Reshaping a helical minibinder against ribonuclease H

The starting design is a 70-residue helical minibinder, modelled with its first two helices lying against ribonuclease H from Gammaproteobacteria. Every structure and every change in binding described here comes from computation, and none is measured.

Target: MAAPSEVNQVISFDIYTDGGYFEKHDLGGWGSVIYQQDVESIRVSGWQKKTCSLEMELKASLNGLKQIEELLSKAMQTRPSLESSIACSTAQYSITLYTDSRILIEGLSQKIHLWRAKNWIHKSGNPVKFRCLWEQIEQLTLVNHVHWKWVKGHNGNRGNTLADGLARAAVINKLTSAHL

Starting binder: NEEKKHIARQMENILEAARYGRLDLTRVAFDRFLLFNPEFFKNSKELKELYEEFKKEIEEIIKEKEKKEQ

Predicted structure:
Amino acid sequence: MAAPSEVNQVISFDIYTDGGYFEKHDLGGWGSVIYQQDVESIRVSGWQKKTCSLEMELKASLNGLKQIEELLSKAMQTRPSLESSIACSTAQYSITLYTDSRILIEGLSQKIHLWRAKNWIHKSGNPVKFRCLWEQIEQLTLVNHVHWKWVKGHNGNRGNTLADGLARAAVINKLTSAHL
Amino acid sequence: NEEKKHIARQMENILEAARYGRLDLTRVAFDRFLLFNPEFFKNSKELKELYEEFKKEIEEIIKEKEKKEQ
Repeated sequence: MAAPSEVNQVISFDIYTDGGYFEKHDLGGWGSVIYQQDVESIRVSGWQKKTCSLEMELKASLNGLKQIEELLSKAMQTRPSLESSIACSTAQYSITLYTDSRILIEGLSQKIHLWRAKNWIHKSGNPVKFRCLWEQIEQLTLVNHVHWKWVKGHNGNRGNTLADGLARAAVINKLTSAHL
Repeated sequence: NEEKKHIARQMENILEAARYGRLDLTRVAFDRFLLFNPEFFKNSKELKELYEEFKKEIEEIIKEKEKKEQ
């Protein structure tokens, strides 16, 4: 007799993010690439003047997380709640965000709790930069159960390479449009 | 088992949100945990008991936080 069906499947999302700052032009770029079941699904990118690498890394992550929130919100509108339907569907979601920024990993896992306890002020008396971005990223991470994973940049990872390319392309396109 | 580790991580996220006073986010995270893990309800007496204990712990944390904030 055949084993019971393997209908309990995990639907995986992998978010690859990267941000960069081009000091010569005072321009930053960010990019995010989302894979669903190892198939590329979404690309988003942007640019910003008067910024820094940290802000671009944060924006890459935030915008990638917003895409996931939109997908999940849409999926939930088309699925009955567990209370109204004990499911014929047994899908489980798994969401991982990849970054090559140790600052983001440490910020979300450890420092954000310390910052909150000190009302977002460093011991120096200076405010912690980008509080609003950090708080939005934390919110989306918590509600969607996102697992954060560090990766070494360009270490054979196609998603990270693509996100880096999107960040660079956003800046290049801005520069090219300015000359037209 | 990777599935059990994944579920445990999600439960830890919910407890963390509750302990840091993010109560509105705690409710959303809990609802999504249930939707993301529908097999959680299919199951053995053991899992049902675990769910009830987990739910009680969350409610106790929420109640203690709301009491202190009054």

The binder's first helix runs past the target's H145 and H113, and R22, in the following loop, forms a salt bridge with target E138. On the second helix, R32 pairs with target E69, while L35 and F36 cover a nonpolar patch around target M76. Each step mutates the current lead, the best design so far, and is compared with it.

Step 1. What does I14->A/L35->H do? Binder I14 touches target H145, and L35 rests against target M76 and L82.

Result: Predicted binding is much weaker, and the model cannot place the binder reliably. Both mutations give up hydrophobic surface, a plausible cause, but their effects cannot be separated.

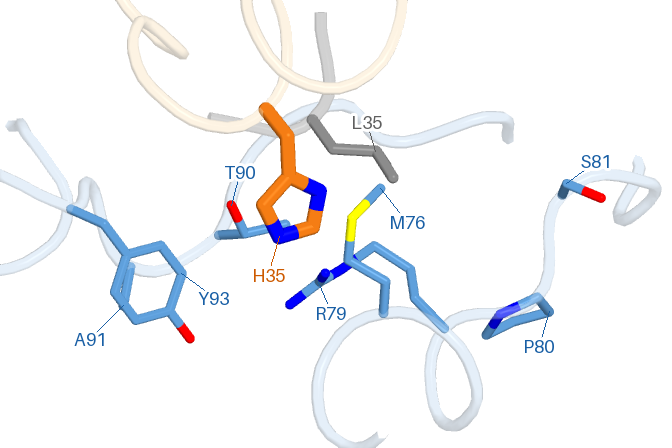
L35->H near target M76, R79 and Y93, with the old side chain in gray, the new one in orange and target residues in blue. Here and below, any dashes link polar atoms that lie close in one sampled model; the discussion ignores those that don't recur across predictions.

Step 2. How does Y20->R/L25->R fare? Y20 lies against target H113, and L25 against target Q139 and V143.

Result: The pair is predicted to be severely damaging, and no dependable binding mode emerges. Added positive charge near target R116 may contribute, though either mutation could be responsible.

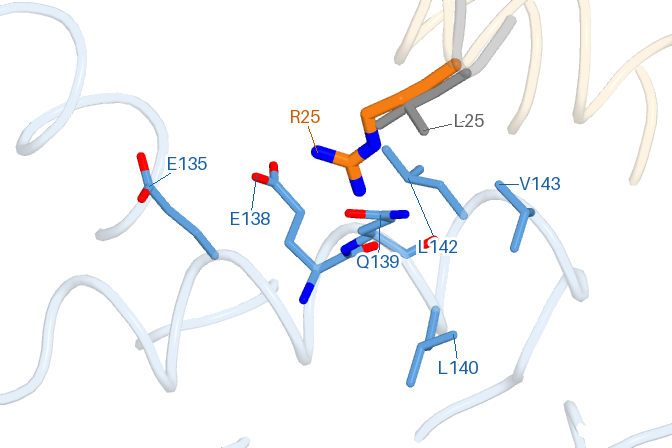
L25->R, overlaid on the earlier design's pose, near target Q139, L142 and V143.

Step 3. What about L35->F, which puts a ring where leucine meets target M76 and L82?

Result: Predicted affinity increases, and this becomes the current lead. F35 contacts target M76 and R79, whose long side chains probably suit a flat aromatic face. Elsewhere, binder N13 gains hydrogen bonds to target H145 and the L142 backbone, while binder E16 lets go of target H113.

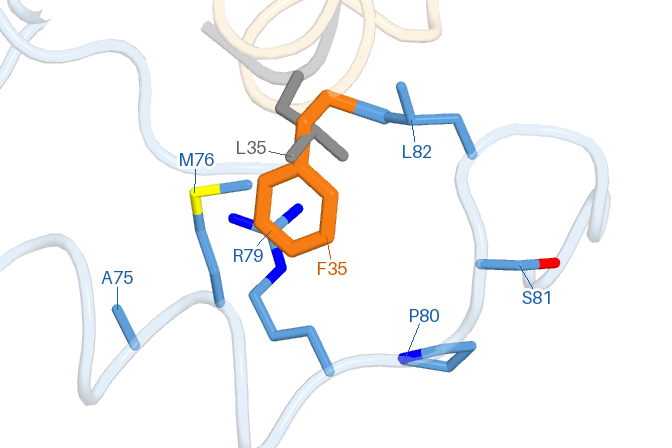
L35->F beside target M76, R79 and L82.

Step 4. What follows from Q10->S/L34->K? Q10 leans on target H145, while L34 has no lasting target contact in the current lead.

Result: Predicted binding is sharply reduced. S10 still touches H145 and K34 finds no partner, but the binder shifts, and its H6 leaves target Y93 and S94. The lysine might disturb the binder's own packing.

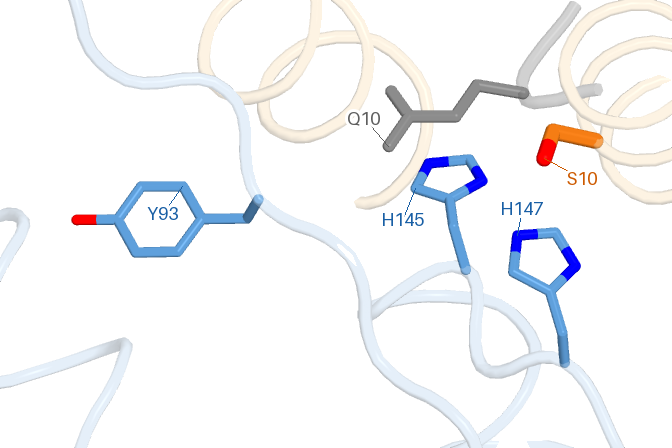
Q10->S with target Y93, H145 and H147.

Step 5. And Q10->S alone, shortening the side chain against target H145?

Result: Predicted binding is weaker, though the drop is smaller than with the pair. Serine hydrogen-bonds to H145, but binder N13 loses its bonds to target H145 and L142. In this setting, the new bond apparently does not cover the loss.

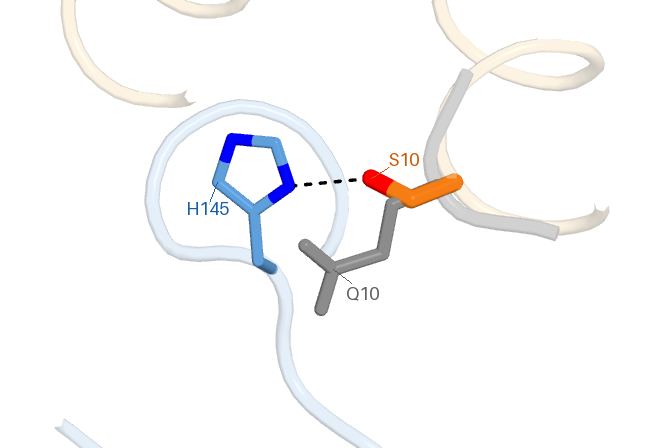
Q10->S beside target H145, with the old binder overlaid on the new pose.

Step 6. How does L25->K compare? The leucine now touches target Q139 and L142.

Result: Predicted binding is essentially unchanged, so the current lead stands. The binder shifts and K25 has no stable partner. New contacts from binder N13 and E16 to target L142 may offset what is lost.

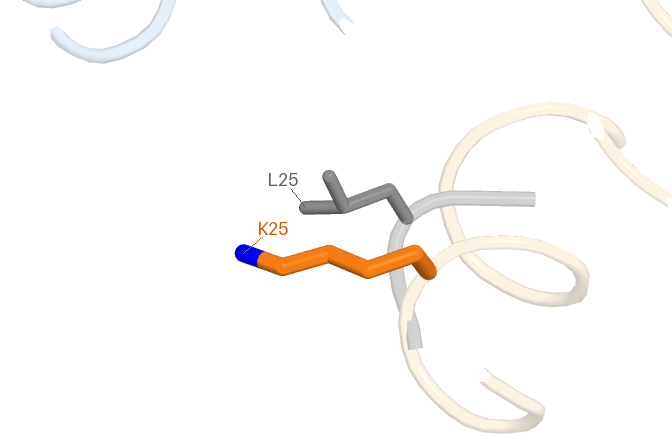
L25->K, with the old binder overlaid on the new pose and no target residue near enough to draw.

Step 7. What happens with R32->N? The arginine forms a salt bridge with target E69, hydrogen-bonds to N144 and lies along M76 and V143.

Result: Predicted affinity decreases steeply, and the binder's placement becomes uncertain. Asparagine is short and neutral, so it probably supplies neither the charge pairing nor the reach.

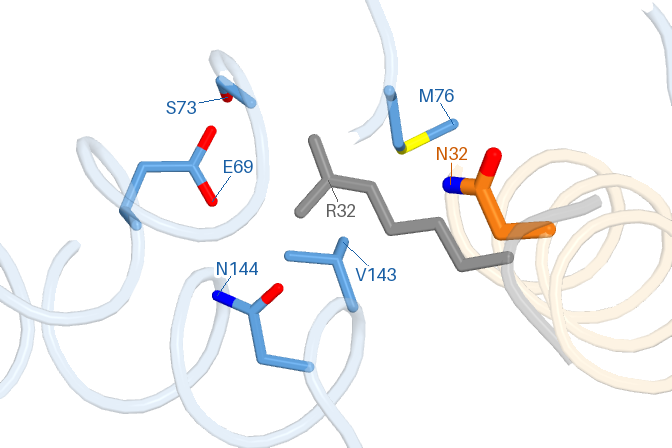
R32->N, overlaid on the earlier design's pose, near target E69, M76, V143 and N144.

Step 8. What does F35->W/N37->S bring? F35 sits against target M76 and R79, and N37 touches and hydrogen-bonds to target Q92.

Result: Predicted binding is reduced. W35 keeps its neighbours and adds target S81, while S37 keeps the hydrogen bond but loses the packing against Q92. The larger ring may fit less well, or the smaller serine may be the cost.

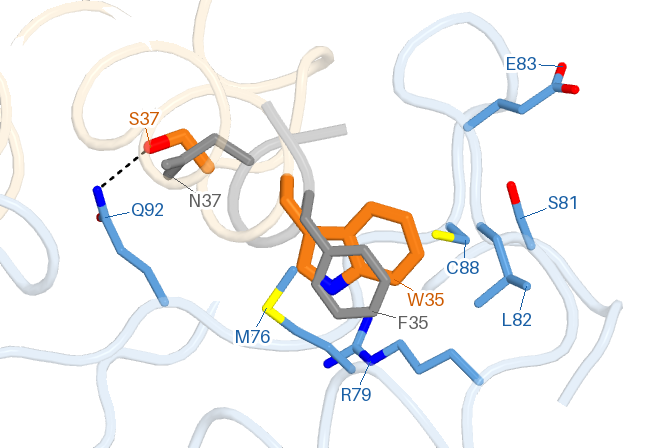
F35->W/N37->S with target M76, R79, S81 and Q92.

Step 9. How about E3->M, where the glutamate only grazes target N8 and Q92?

Result: The mutation is predicted to be tolerated, without a gain, and is not kept. Methionine settles against both residues, but this polar edge probably offers little reward for a hydrophobic side chain.

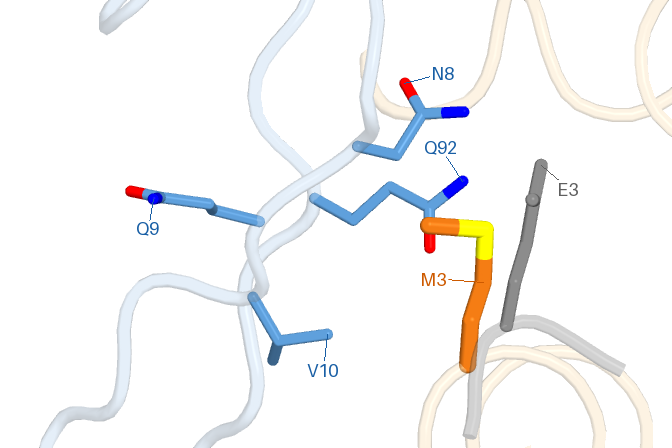
E3->M near target N8 and Q92.

Step 10. What comes of F40->I, at a third-helix position with no consistent target contact?

Result: Predicted binding is improved, and I40 is carried forward. It only brushes target Q92, to which binder E3 now hydrogen-bonds. These contacts explain little, and the effect may be indirect.

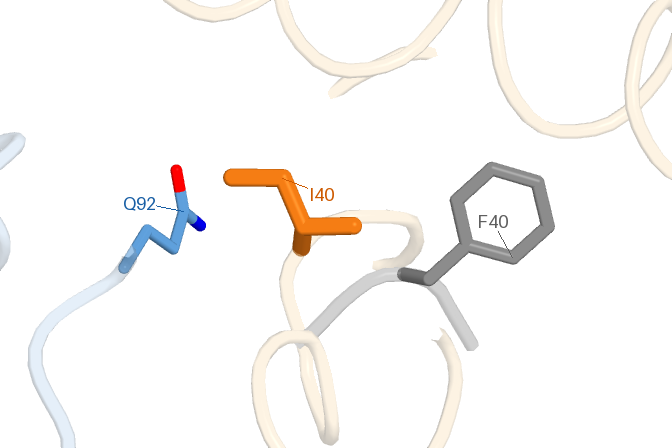
F40->I near target Q92.

Step 11. What does the charge reversal R22->D do? The arginine pairs with target E138 but also lies against the positively charged target R116.

Result: Predicted binding is far weaker. D22 has no lasting hold on the target. It is probably too short to reach this surface, and E138 would tend to repel it.

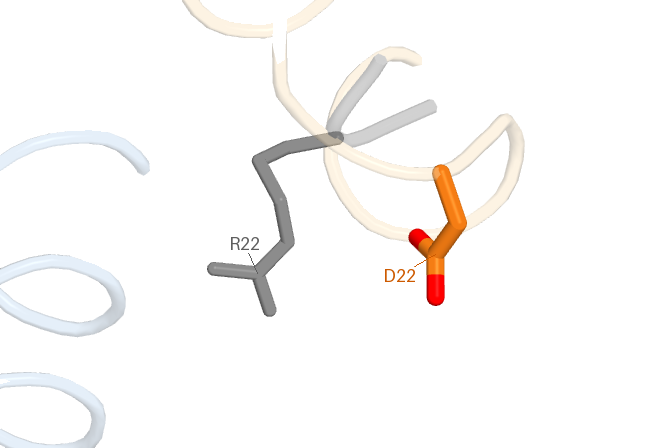
R22->D, with the old binder overlaid on the new pose and no target residue near enough to draw.

Step 12. What about R22->Y/L25->K? R22 lies between target R116 and E138, and L25 touches target Q139 and L142.

Result: The pair is predicted to be advantageous, and both mutations enter the current lead. The binder shifts. Y22 lies along target E135, E138 and Q139 and hydrogen-bonds to E138, without arginine's like charge beside R116. K25 stretches past target Q139, L140 and V143 to form a salt bridge with E69. Since L25->K alone was neutral on an earlier lead, the tyrosine may help bring the lysine within reach.

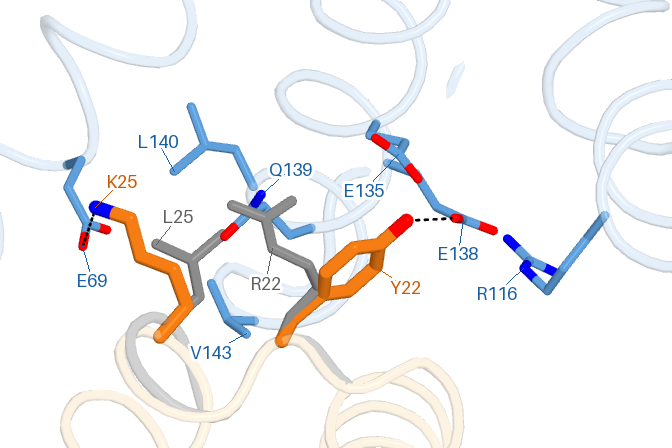
R22->Y/L25->K with target E69, E135, E138 and Q139, the old binder overlaid on the new pose.

Step 13. How does R9->E/Q10->S do? R9 has no regular target partner at this point, and Q10 still touches target H145.

Result: Predicted affinity increases, and both mutations are kept. Binder S10 and H6 hydrogen-bond to H145 as N13 releases it, while E9 makes only glancing contact. Q10->S was unfavourable earlier, so its value seems to depend on E9, the shifted pose or both.

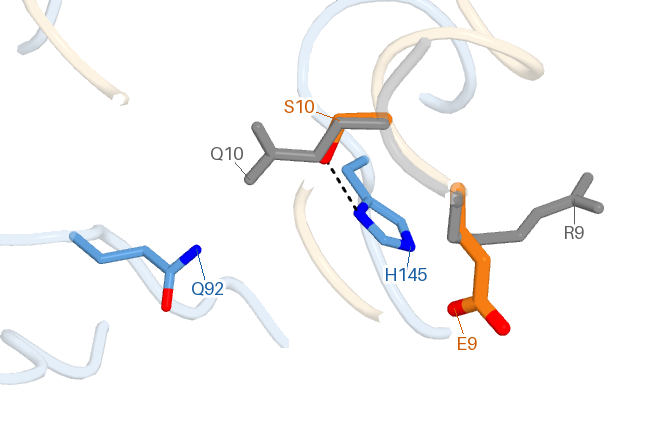
R9->E/Q10->S with target Q92 and H145.

Step 14. What does I14->L change, with the isoleucine now against target V143?

Result: Predicted binding is about the same, and I14 stays. Leucine makes the same contact, suggesting that either branched hydrophobic shape serves.

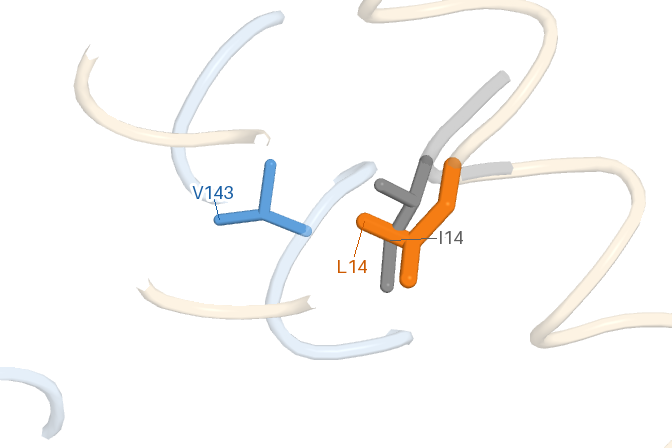
I14->L beside target V143.

Step 15. What is the effect of E3->T, now that the glutamate hydrogen-bonds to target N8?

Result: Predicted affinity holds roughly level, and E3 stays. Threonine loses the bond and just skims target Q92, so this peripheral contact seems to contribute little.

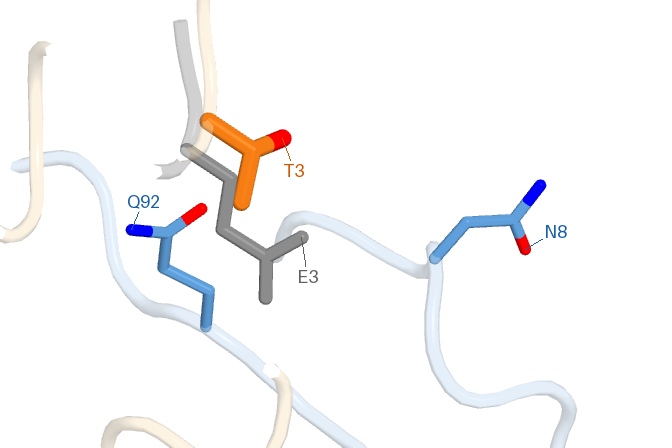
E3->T near target N8 and Q92.

Step 16. And E3->T/Y20->L? E3 bonds to target N8, while Y20 hydrogen-bonds to target R116 and touches R116, E138 and L142.

Result: The pair is predicted to be tolerated, and the current lead is retained. T3 again skims Q92, and L20 keeps contact only with R116. The tyrosine's wider reach appears dispensable.

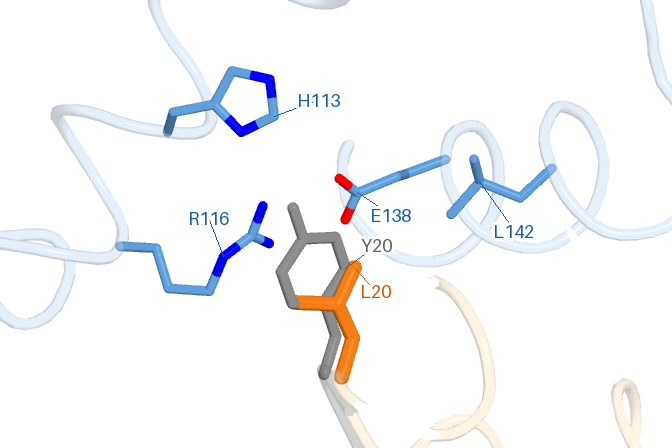
Y20->L among target H113, R116, E138 and L142.

Step 17. What happens with E16->Y/Y22->Q? E16 rests on target L142, and Y22 spans target E135, E138 and Q139.

Result: Predicted binding is greatly reduced. Y16 gains hydrogen bonds to target H113 and R116, but Q22 loses touch with the target, and binder Y20 loses its bond to R116. Removing the ring at 22 is the likelier cause, although this pair does not isolate it.

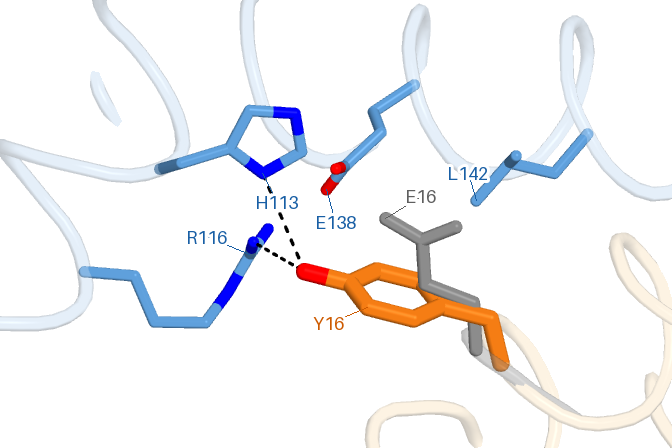
E16->Y with target H113, R116, E138 and L142.

Step 18. What does Y20->L do alone, replacing the ring that meets target R116, E138 and L142?

Result: Predicted binding is effectively unchanged, and Y20 stays. Leucine again touches only R116, which suggests that nonpolar contact with that arginine is enough here.

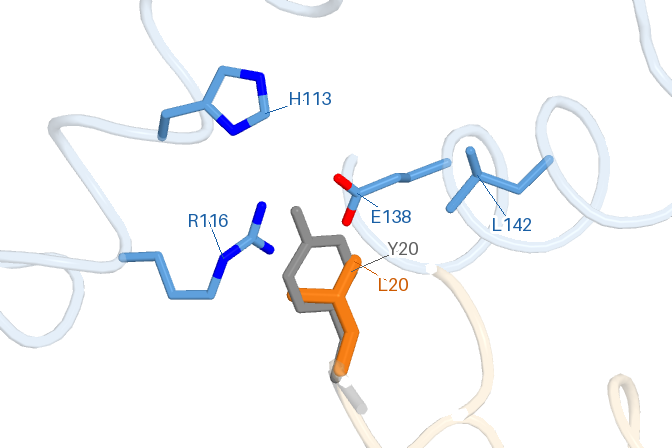
Y20->L with target H113, R116, E138 and L142.

The best design overall is the one from step 13, carrying R9->E/Q10->S/R22->Y/L25->K/L35->F/F40->I. Its predicted binding is much stronger than the starting design's, and its interface is modelled with confidence.

Final binder: NEEKKHIAESMENILEAARYGYLDKTRVAFDRFLFFNPEIFKNSKELKELYEEFKKEIEEIIKEKEKKEQ

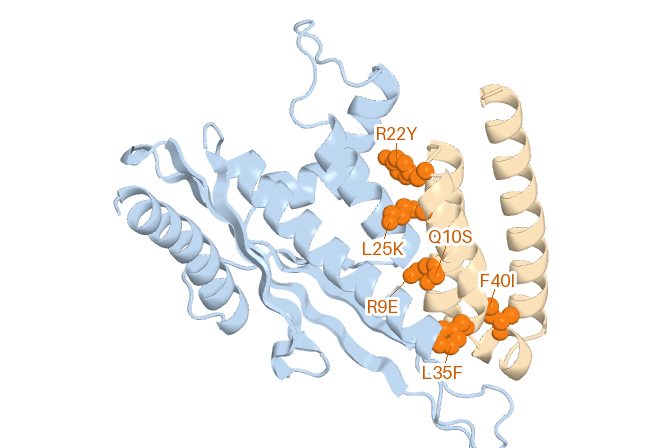
The final complex, with the target in pale blue, the binder in pale orange and the side chains that differ from the start as orange spheres.

For this target, the predictions favor an interface carried by the binder's second helix and the loop before it. They favor a long, positive arginine at 32 reaching target E69 and N144, and phenylalanine at 35 against target M76 and R79, beside the untested F36. Tyrosine at 22, lying along target E135 to Q139, does well together with lysine at 25, which also reaches E69.

On the first helix, the modelled interface accepts isoleucine or leucine at 14 against target V143, and tyrosine or leucine at 20 against target R116. Serine at 10 bonds to target H145, but is favored only alongside E9 in the later pose. Position 3 is permissive, and isoleucine is preferred to phenylalanine at 40 despite little direct contact.

The clearest things to avoid, by these predictions, are a short neutral residue at 32 and aspartate at 22. Glutamine at 22, histidine or tryptophan at 35, alanine at 14, lysine at 34 and arginine at 20 or 25 also warrant caution, though each appears only in a paired mutation.